Researcher: The target is the bifunctional pyr operon transcriptional regulator/uracil phosphoribosyltransferase PyrR, from Bacteroidota.

Target sequence: MQVLLSAKELNEAISNLAAALYKAHRNDDEVVYVGIQQGGAVLGANIVAALQKLEGSKQIQYGQLDITFYRDDIRNEILTPDTMNLPFSIENKIVVLIDDVLFTGRTIKAALDVLLDYGRPAKVELCVLIDRKEHRQFPIQADHVGKTIETTKTDKVKLVNGEVVLL

Starting minibinder: QRRPTILELLRQFMRENPDADEPYREFIRFLERHGRPAPSPIQATFYFALFEHEHPDEYREYARRHREAMRRR

Predicted complex (target, then binder):
């Protein structure tokens, strides 16, 4: 097991991502932030909390996206609207997707497809904590990256106990 | 005359470039040639996803033509 980001380094990466998003969008009125469940939703909440401190009184709209419906039978026990927490419209807005680890891009592609069931963003951006280079199955590139790493296909990258580890 | 939408330009790109090696990158260049700001790669991917959502049969036919063109190389 190798630590890729200590707790301190993870907090710094989150702060840096929040600062980048603040700089990119401080003059935009119609921006919403969407964390991709599961790990992207937790990370997204932390980034948005840091971003909220930079924005001050401006209310930041944050929601979560569950892509499970794309891959499974929609009649599952967990298929309720309440597990899809988008309490705002995405129509004609800048949507910033947040995920914890970008690997093949398959998760991001699924998220784009699910977003289109909710509306039509004016623009989509991608923010990820970890970019695992060299394994794309889709032409996905993040606009904001916490850390880029090189891994093998059998490696696993996880956020555990406030750290990012390579297994 | 009004400017074409991004999806109309994507339709034109697909019709004119079924053999594009890297369609997303080439579409970004196509948009630039048509006087549009270069989208980011994730935004270009979004436009292809949007086109597939709005025009699934046209997209399937484009995908078929593209696969056929790639096999002939």
């Amino acid at each position: 097991m190798q630590v890729l980001l200590s707790a301190k380094e993870l907090n710094e990466a989150i702060s840096n991502l929040a600062a980048a998003l603040y700089k990119a969008h401080r003059n935009d009125d119609e921006v919403v932030y969407v964390g991709i469940q599961q790990g992207g939703a937790v990370l997204g909440a932390n980034i948005v909390a840091a971003l909220q401190k930079l924005e001050g009184s401006k209310q930041i709209q944050y929601g979560q996206l569950d892509i499970t419906f794309y891959r499974d039978d929609i009649r599952n026990e967990i298929l309720t609207p309440d597990t899809m927490n988008l309490p705002f419209s995405i129509e004609n807005k800048i949507v910033v997707l947040i995920d914890d680890v970008l690997f093949t891009g398959r998760t991001i592609k699924a998220a784009l497809d699910v977003l289109l069931d909710y509306g039509r963003p004016a623009k989509v951006e991608l923010c990820v904590l970890i970019d695992r280079k060299e394994h794309r199955q889709f032409p996905i590139q993040a606009d904001h990256v916490g850390k880029t790493i090189e891994t093998t296909k059998t490696d696993k990258v996880k956020l555990v106990n406030g750290e990012v580890v390579l297994l | 005359q009004r400017r074409p939408t991004i999806l109309e330009l994507l339709r034109q790109f697909m019709r004119e470039n079924p053999d594009a090696d890297e369609p997303y990158r080439e579409f970004i260049r196509f948009l630039e040639r048509h006087g549009r700001p270069a989208p980011s790669p994730i935004q270009a991917t979004f436009y292809f996803a949007l086109f597939e959502h709005e025009h699934p049969d046209e997209y399937r036919e484009y995908a078929r033509r593209h696969r056929e063109a790639m096999r002939r190389r």

All structures, and every verdict on how a change affects binding, are computed rather than measured.

What do p.Pro41Ala and p.Ala49Leu do to the binder?

Modeller: Predicted affinity falls sharply. In binder helix 3, Pro41 rests against target Gln141, while Ala49 grazes target Asp113 and Leu116. The variant has no reliable placement. Leucine may crowd the interface, but either change could be responsible. The starting design remains the parent, the best so far.

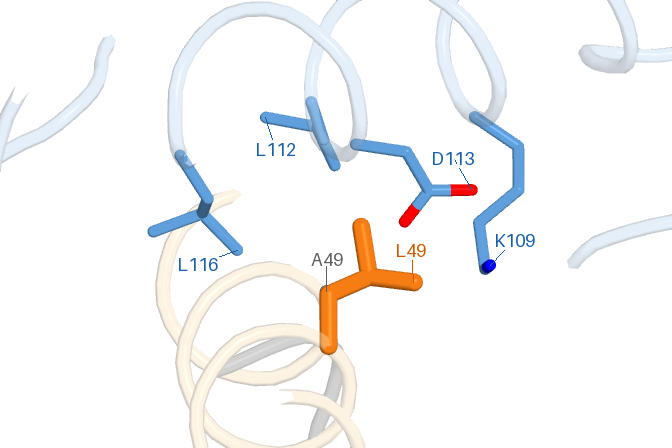
Binder p.Ala49Leu on the parent's pose near target Asp113 and Leu116, with the old side chain gray, the new orange and target residues blue. Here and below, any dashes link polar atoms that lie close in one sampled model; the description keeps to bonds found in a majority of the models.

Researcher: And p.Ser40Asn with p.Gln43Ser?

Modeller: Binding becomes far less likely, by the model. Binder Ser40, in a loop, only brushes the target, but Gln43 lies against target Lys123 and hydrogen-bonds to Val124's backbone. Serine may be too short to reach it.

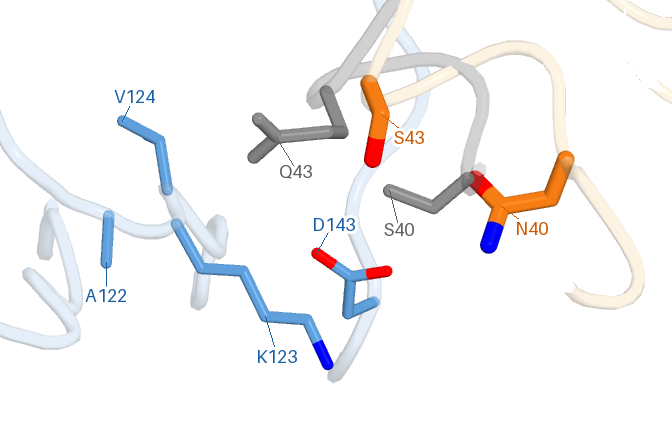
Binder p.Gln43Ser and p.Ser40Asn on the parent's pose, near target Lys123, Val124 and Asp143.

Researcher: What about p.Gln43Phe and p.Leu50Trp?

Modeller: Predicted affinity drops steeply. Phenylalanine lacks glutamine's hydrogen-bonding amide, and tryptophan may be too bulky where binder Leu50 meets target Leu116 and Arg120. Without a dependable pose, both explanations are tentative.

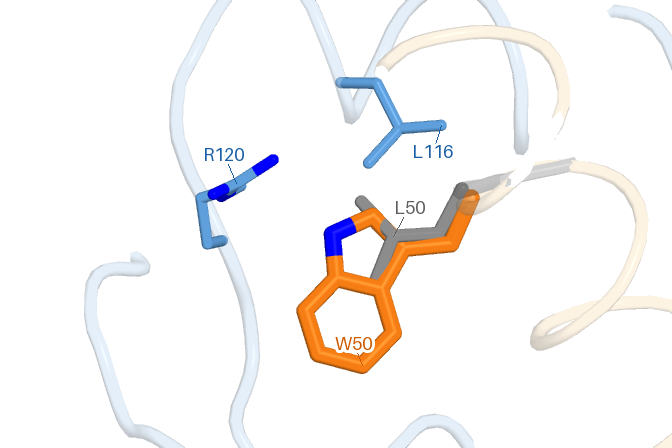
Binder p.Leu50Trp on the parent's pose, beside target Leu116 and Arg120.

Researcher: How do p.Tyr24Gln and p.Pro41Leu fare?

Modeller: The model finds this variant much less likely to bind. Tyr24, in binder helix 2, leans on target Pro139, and binder Pro41 on nearby Gln141. No convincing complex emerges, and the old contacts don't explain why.

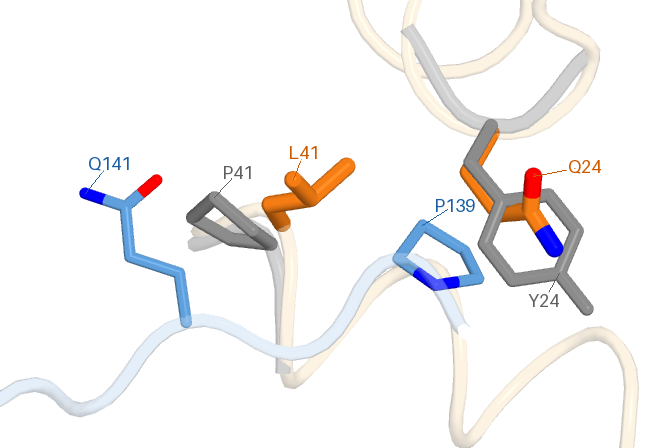
Binder p.Pro41Leu and p.Tyr24Gln on the parent's pose, with target Pro139 and Gln141.

Researcher: And p.Phe46Ile plus p.Glu52Ser?

Modeller: Expected affinity falls a long way. Binder Phe46 nestles among target Leu112, Leu116, Pro121 and Val124, whereas Glu52 scarcely reaches target Lys109. Shorter, branched isoleucine probably covers that hydrophobic patch less well than a ring.

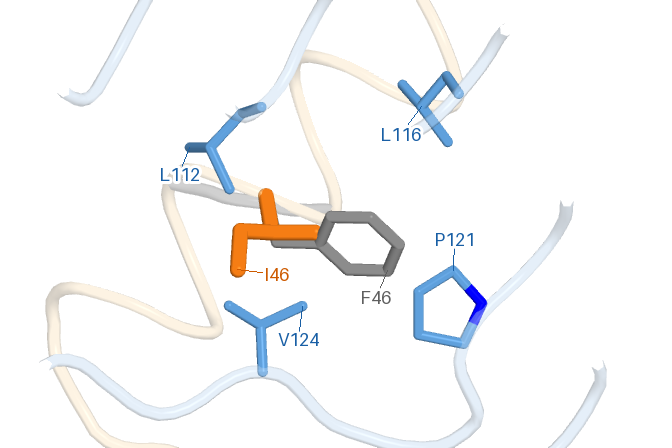
Binder p.Phe46Ile on the parent's pose, among target Leu112, Leu116, Pro121 and Val124.

Researcher: What happens with p.Gln43Phe and p.His53Gly?

Modeller: There is a large loss of predicted affinity. The binder again gives up the Gln43 amide. Glycine also removes the side chain touching target Leu116 and may loosen binder helix 3.

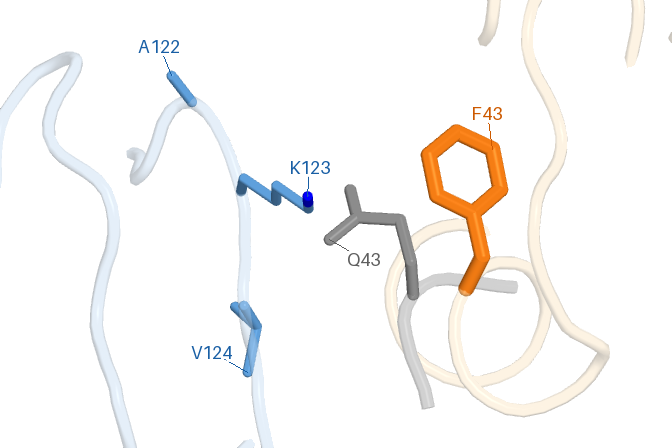
Binder p.Gln43Phe on the parent's pose, beside target Ala122, Lys123 and Val124.

Researcher: How about p.Ile42His with p.Ala49Val?

Modeller: This variant is far less likely to bind, by the model. Binder Ile42 sits against target Val124, Glu125, Leu126 and Ile140, a mostly nonpolar site that may suit polar histidine poorly. Valine, a weaker helix former than alanine, could contribute.

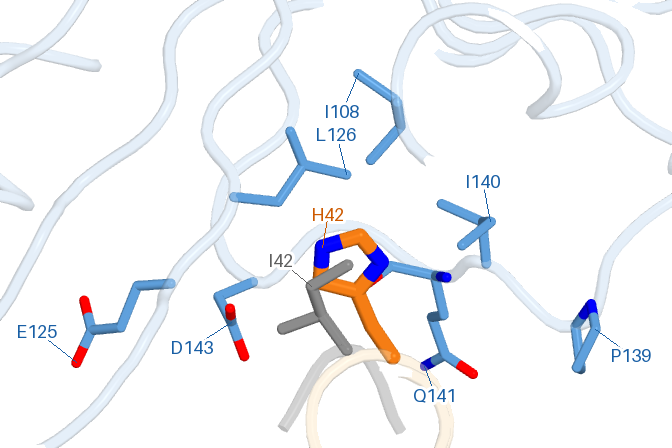
Binder p.Ile42His on the parent's pose, near target Glu125, Leu126 and Ile140.

Researcher: And p.Pro41Leu with p.Phe46Tyr?

Modeller: Predicted affinity rises. Binder Leu41 keeps the contact with target Gln141 and adds Pro139. Binder Tyr46 preserves the ring's hydrophobic contacts and gains a hydrogen bond to target Pro121's backbone, presumably through its hydroxyl. Either could account for the gain, and both pass into the new parent.

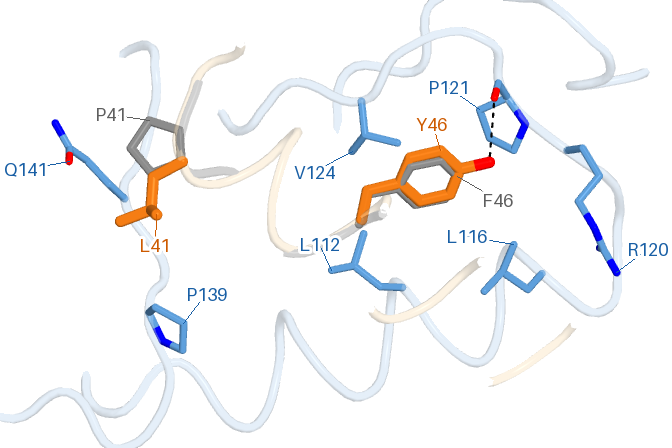
Binder p.Phe46Tyr and p.Pro41Leu with target Leu116, Pro121, Pro139 and Gln141.

Researcher: What do p.Leu41Asp and p.Tyr46Ile do?

Modeller: Modelled affinity falls heavily. Aspartate brings a charge to where leucine meets target Pro139 and Gln141. Isoleucine has neither the ring nor the hydroxyl that seem to suit the patch around target Pro121.

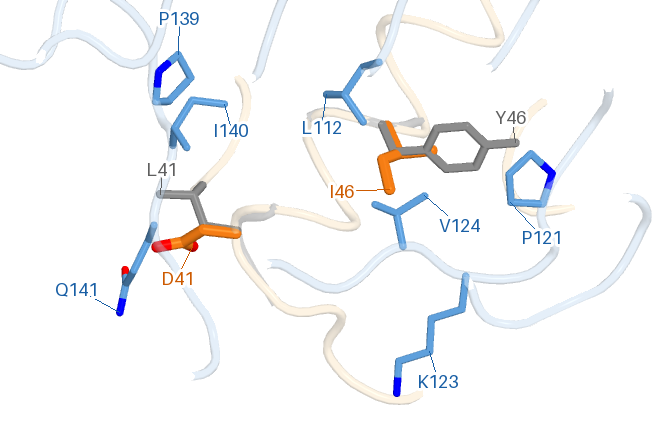
Binder p.Tyr46Ile and p.Leu41Asp on the parent's pose, near target Pro121, Pro139 and Gln141.

Researcher: And p.Gln43Trp plus p.Tyr46Glu?

Modeller: By the model, binding is much less likely. Both replaced residues hydrogen-bond to the target backbone, at Val124 and Pro121 respectively. Tryptophan may not fit, and burying glutamate beside target Leu112 and Leu116 is probably costly.

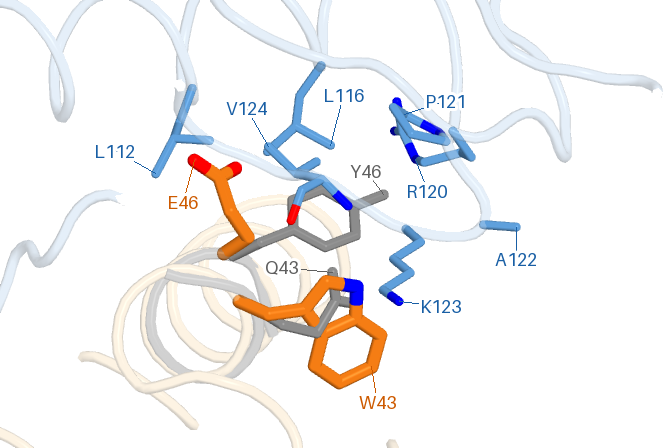
Binder p.Gln43Trp and p.Tyr46Glu on the parent's pose, with target Leu116, Pro121 and Val124.

Researcher: How do p.Leu41Val and p.Leu50Ala compare with the parent?

Modeller: Predicted affinity is far lower. Both side chains shrink, plausibly weakening binder position 41's contact with target Pro139 and Gln141, and position 50's with target Arg120. The variant's placement is too uncertain to confirm that.

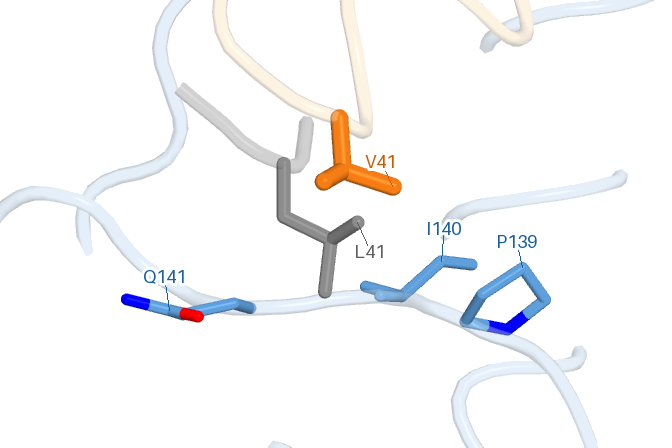
Binder p.Leu41Val beside target Pro139, Ile140 and Gln141.

Researcher: What if p.Leu41Val comes with p.Tyr46Asn?

Modeller: Computed affinity falls sharply. Small, polar asparagine seems a poor substitute for a ring spanning target Leu112, Leu116, Pro121 and Val124. Valine's share of the loss cannot be separated out.

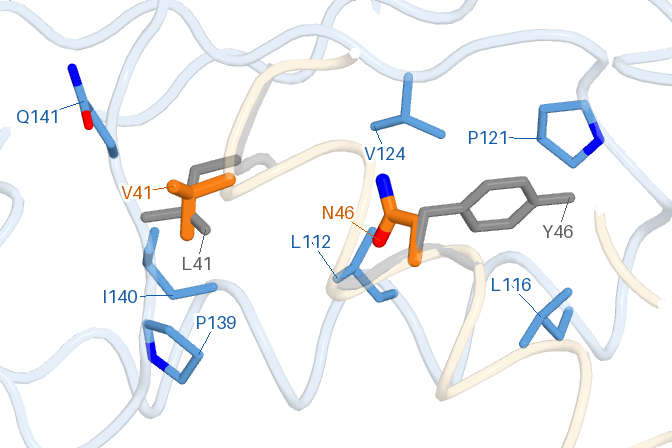
Binder p.Tyr46Asn and p.Leu41Val on the parent's pose, near target Leu112, Pro121 and Pro139.

Researcher: What about p.Pro18Val and p.Ile42Met?

Modeller: The variant is more likely to bind, by the model. Binder Met42 retains target Val124, Glu125 and Ile140 and adds Ile108, Leu112 and Leu126, suggesting that a longer nonpolar chain fills the site better. Binder loop position 18 has no persistent target contact before or after, though an indirect effect is possible.

Elsewhere, binder Gln43 gains a hydrogen bond to target Ala122's backbone, and binder Glu52 a salt bridge with target Lys109. Target Leu112 now touches binder Ala49 and loses Thr45 and Tyr46. This variant becomes the parent.

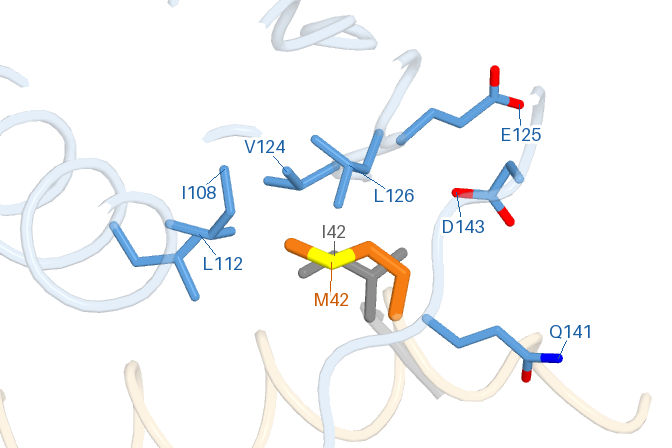
Binder p.Ile42Met among target Ile108, Leu112, Val124 and Leu126.

Researcher: And p.Ser40Pro with p.Thr45Ile?

Modeller: Predicted affinity drops greatly. Binder Thr45 touches target Ile140 and hydrogen-bonds to Pro139's backbone, which isoleucine's side chain cannot do. Proline might also distort the binder loop where Ser40 skims target Asp143.

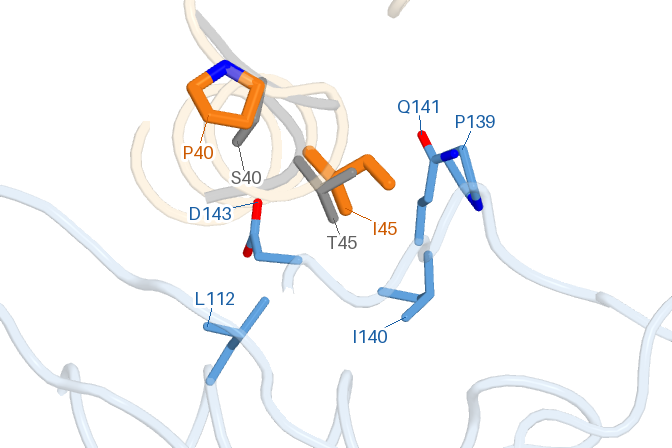
Binder p.Thr45Ile and p.Ser40Pro on the parent's pose, near target Pro139, Ile140 and Asp143.

Researcher: How about p.Leu41Met and p.Leu50Trp?

Modeller: The model makes binding far less likely. In this parent, Leu41 contacts target Gln141 and Leu50 contacts target Arg120. Tryptophan at 50 again accompanies a loss, consistent with crowding, although it never appears alone.

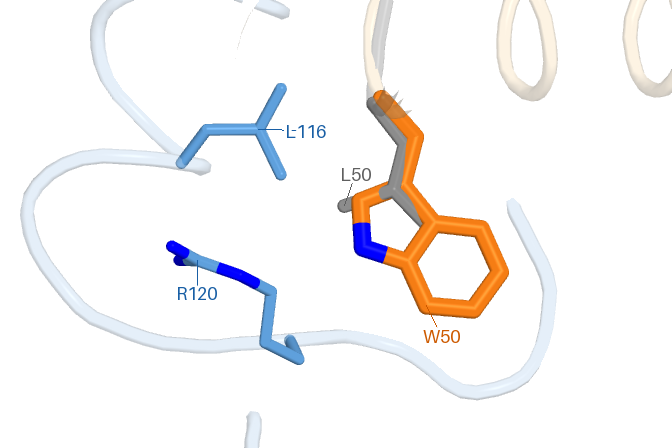
Binder p.Leu50Trp on the parent's pose, next to target Leu116 and Arg120.

Researcher: What follows from p.Met42Ala and p.Glu54Arg?

Modeller: A steep fall in predicted affinity. Alanine would leave the hydrophobic site around binder Met42 largely empty. Binder Glu54 forms a salt bridge with target Arg120, so reversing its charge probably turns attraction into repulsion.

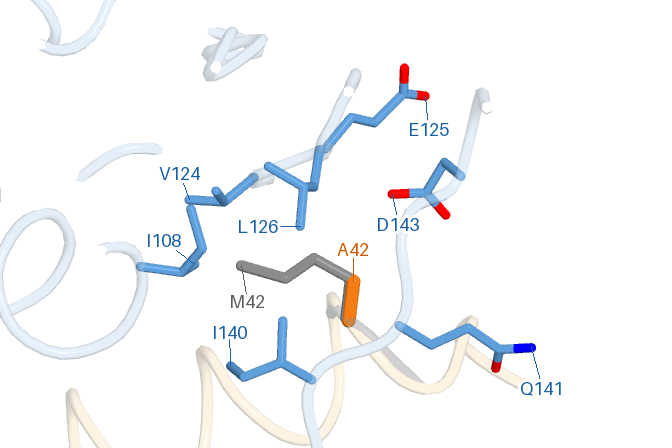
Binder p.Met42Ala on the parent's pose, among target Ile108, Val124, Leu126 and Ile140.

Researcher: And p.Tyr24Gln with p.Met42Phe?

Modeller: Predicted affinity rises, and both changes are kept. Binder Phe42 holds all of methionine's contacts and also reaches target Leu97, so the ring may fill the site more completely. Binder Gln24 touches target Pro139, as tyrosine does. Target Leu112 switches from binder Ala49 back to Tyr46, while the bonds to target Ala122 and Lys109 disappear.

This variant contains both Gln24 and Leu41, a pair that fares badly in the starting design, so their effect apparently depends on the surrounding sequence.

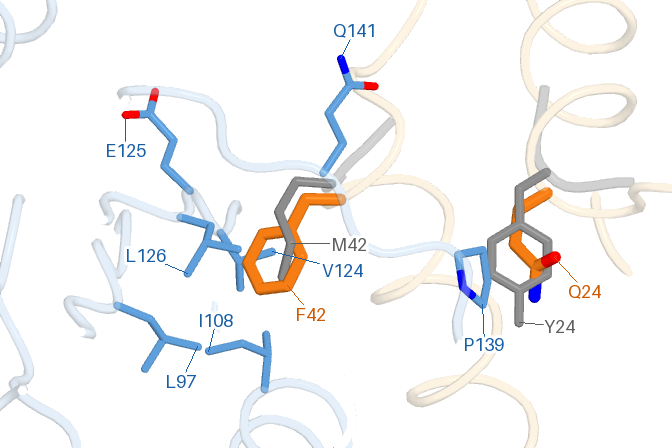
Binder p.Met42Phe and p.Tyr24Gln with target Leu97, Ile108, Leu126 and Pro139.

Researcher: Which design is best overall?

Modeller: That last variant, with predicted affinity far above the start. It carries p.Pro18Val, p.Tyr24Gln, p.Pro41Leu, p.Ile42Phe and p.Phe46Tyr.

Its sequence: QRRPTILELLRQFMRENVDADEPQREFIRFLERHGRPAPSLFQATYYFALFEHEHPDEYREYARRHREAMRRR

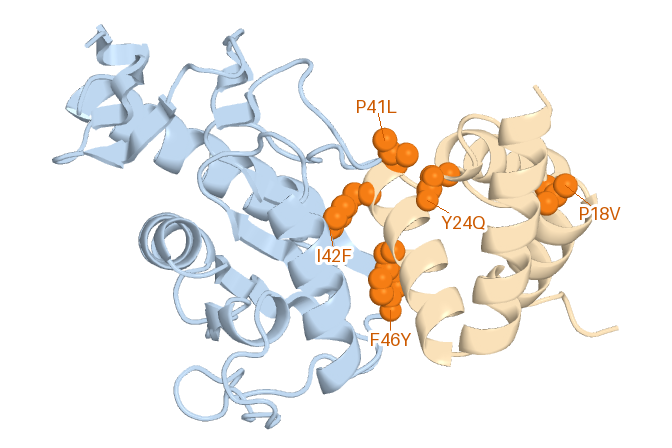
The final complex, with the target pale blue, the binder pale orange and side chains differing from the start as orange spheres.

Researcher: What does this target want from a binder?

Modeller: The predictions favor an interface carried by binder helix 3, with aromatic side chains on the target's hydrophobic surface. Phe42 reaches toward target Leu97, Ile108 and Leu126, while Tyr46 covers target Leu112 and Leu116 and bonds to Pro121's backbone. Leucines at binder positions 41 and 50 flank them.

Around that core, they favor keeping polar partners: binder Gln43, Thr45 and His53 bond to the target backbone at Val124, Pro139 and Leu116 respectively. Binder Ser40 bonds to target Asp143, and binder Glu54 pairs with target Arg120.

Because the changes come in pairs, what to avoid is inferred: small or polar residues at binder position 42, nonaromatic ones at 46, replacing Gln43 or Thr45, tryptophan or alanine at 50, and a positive charge at 54.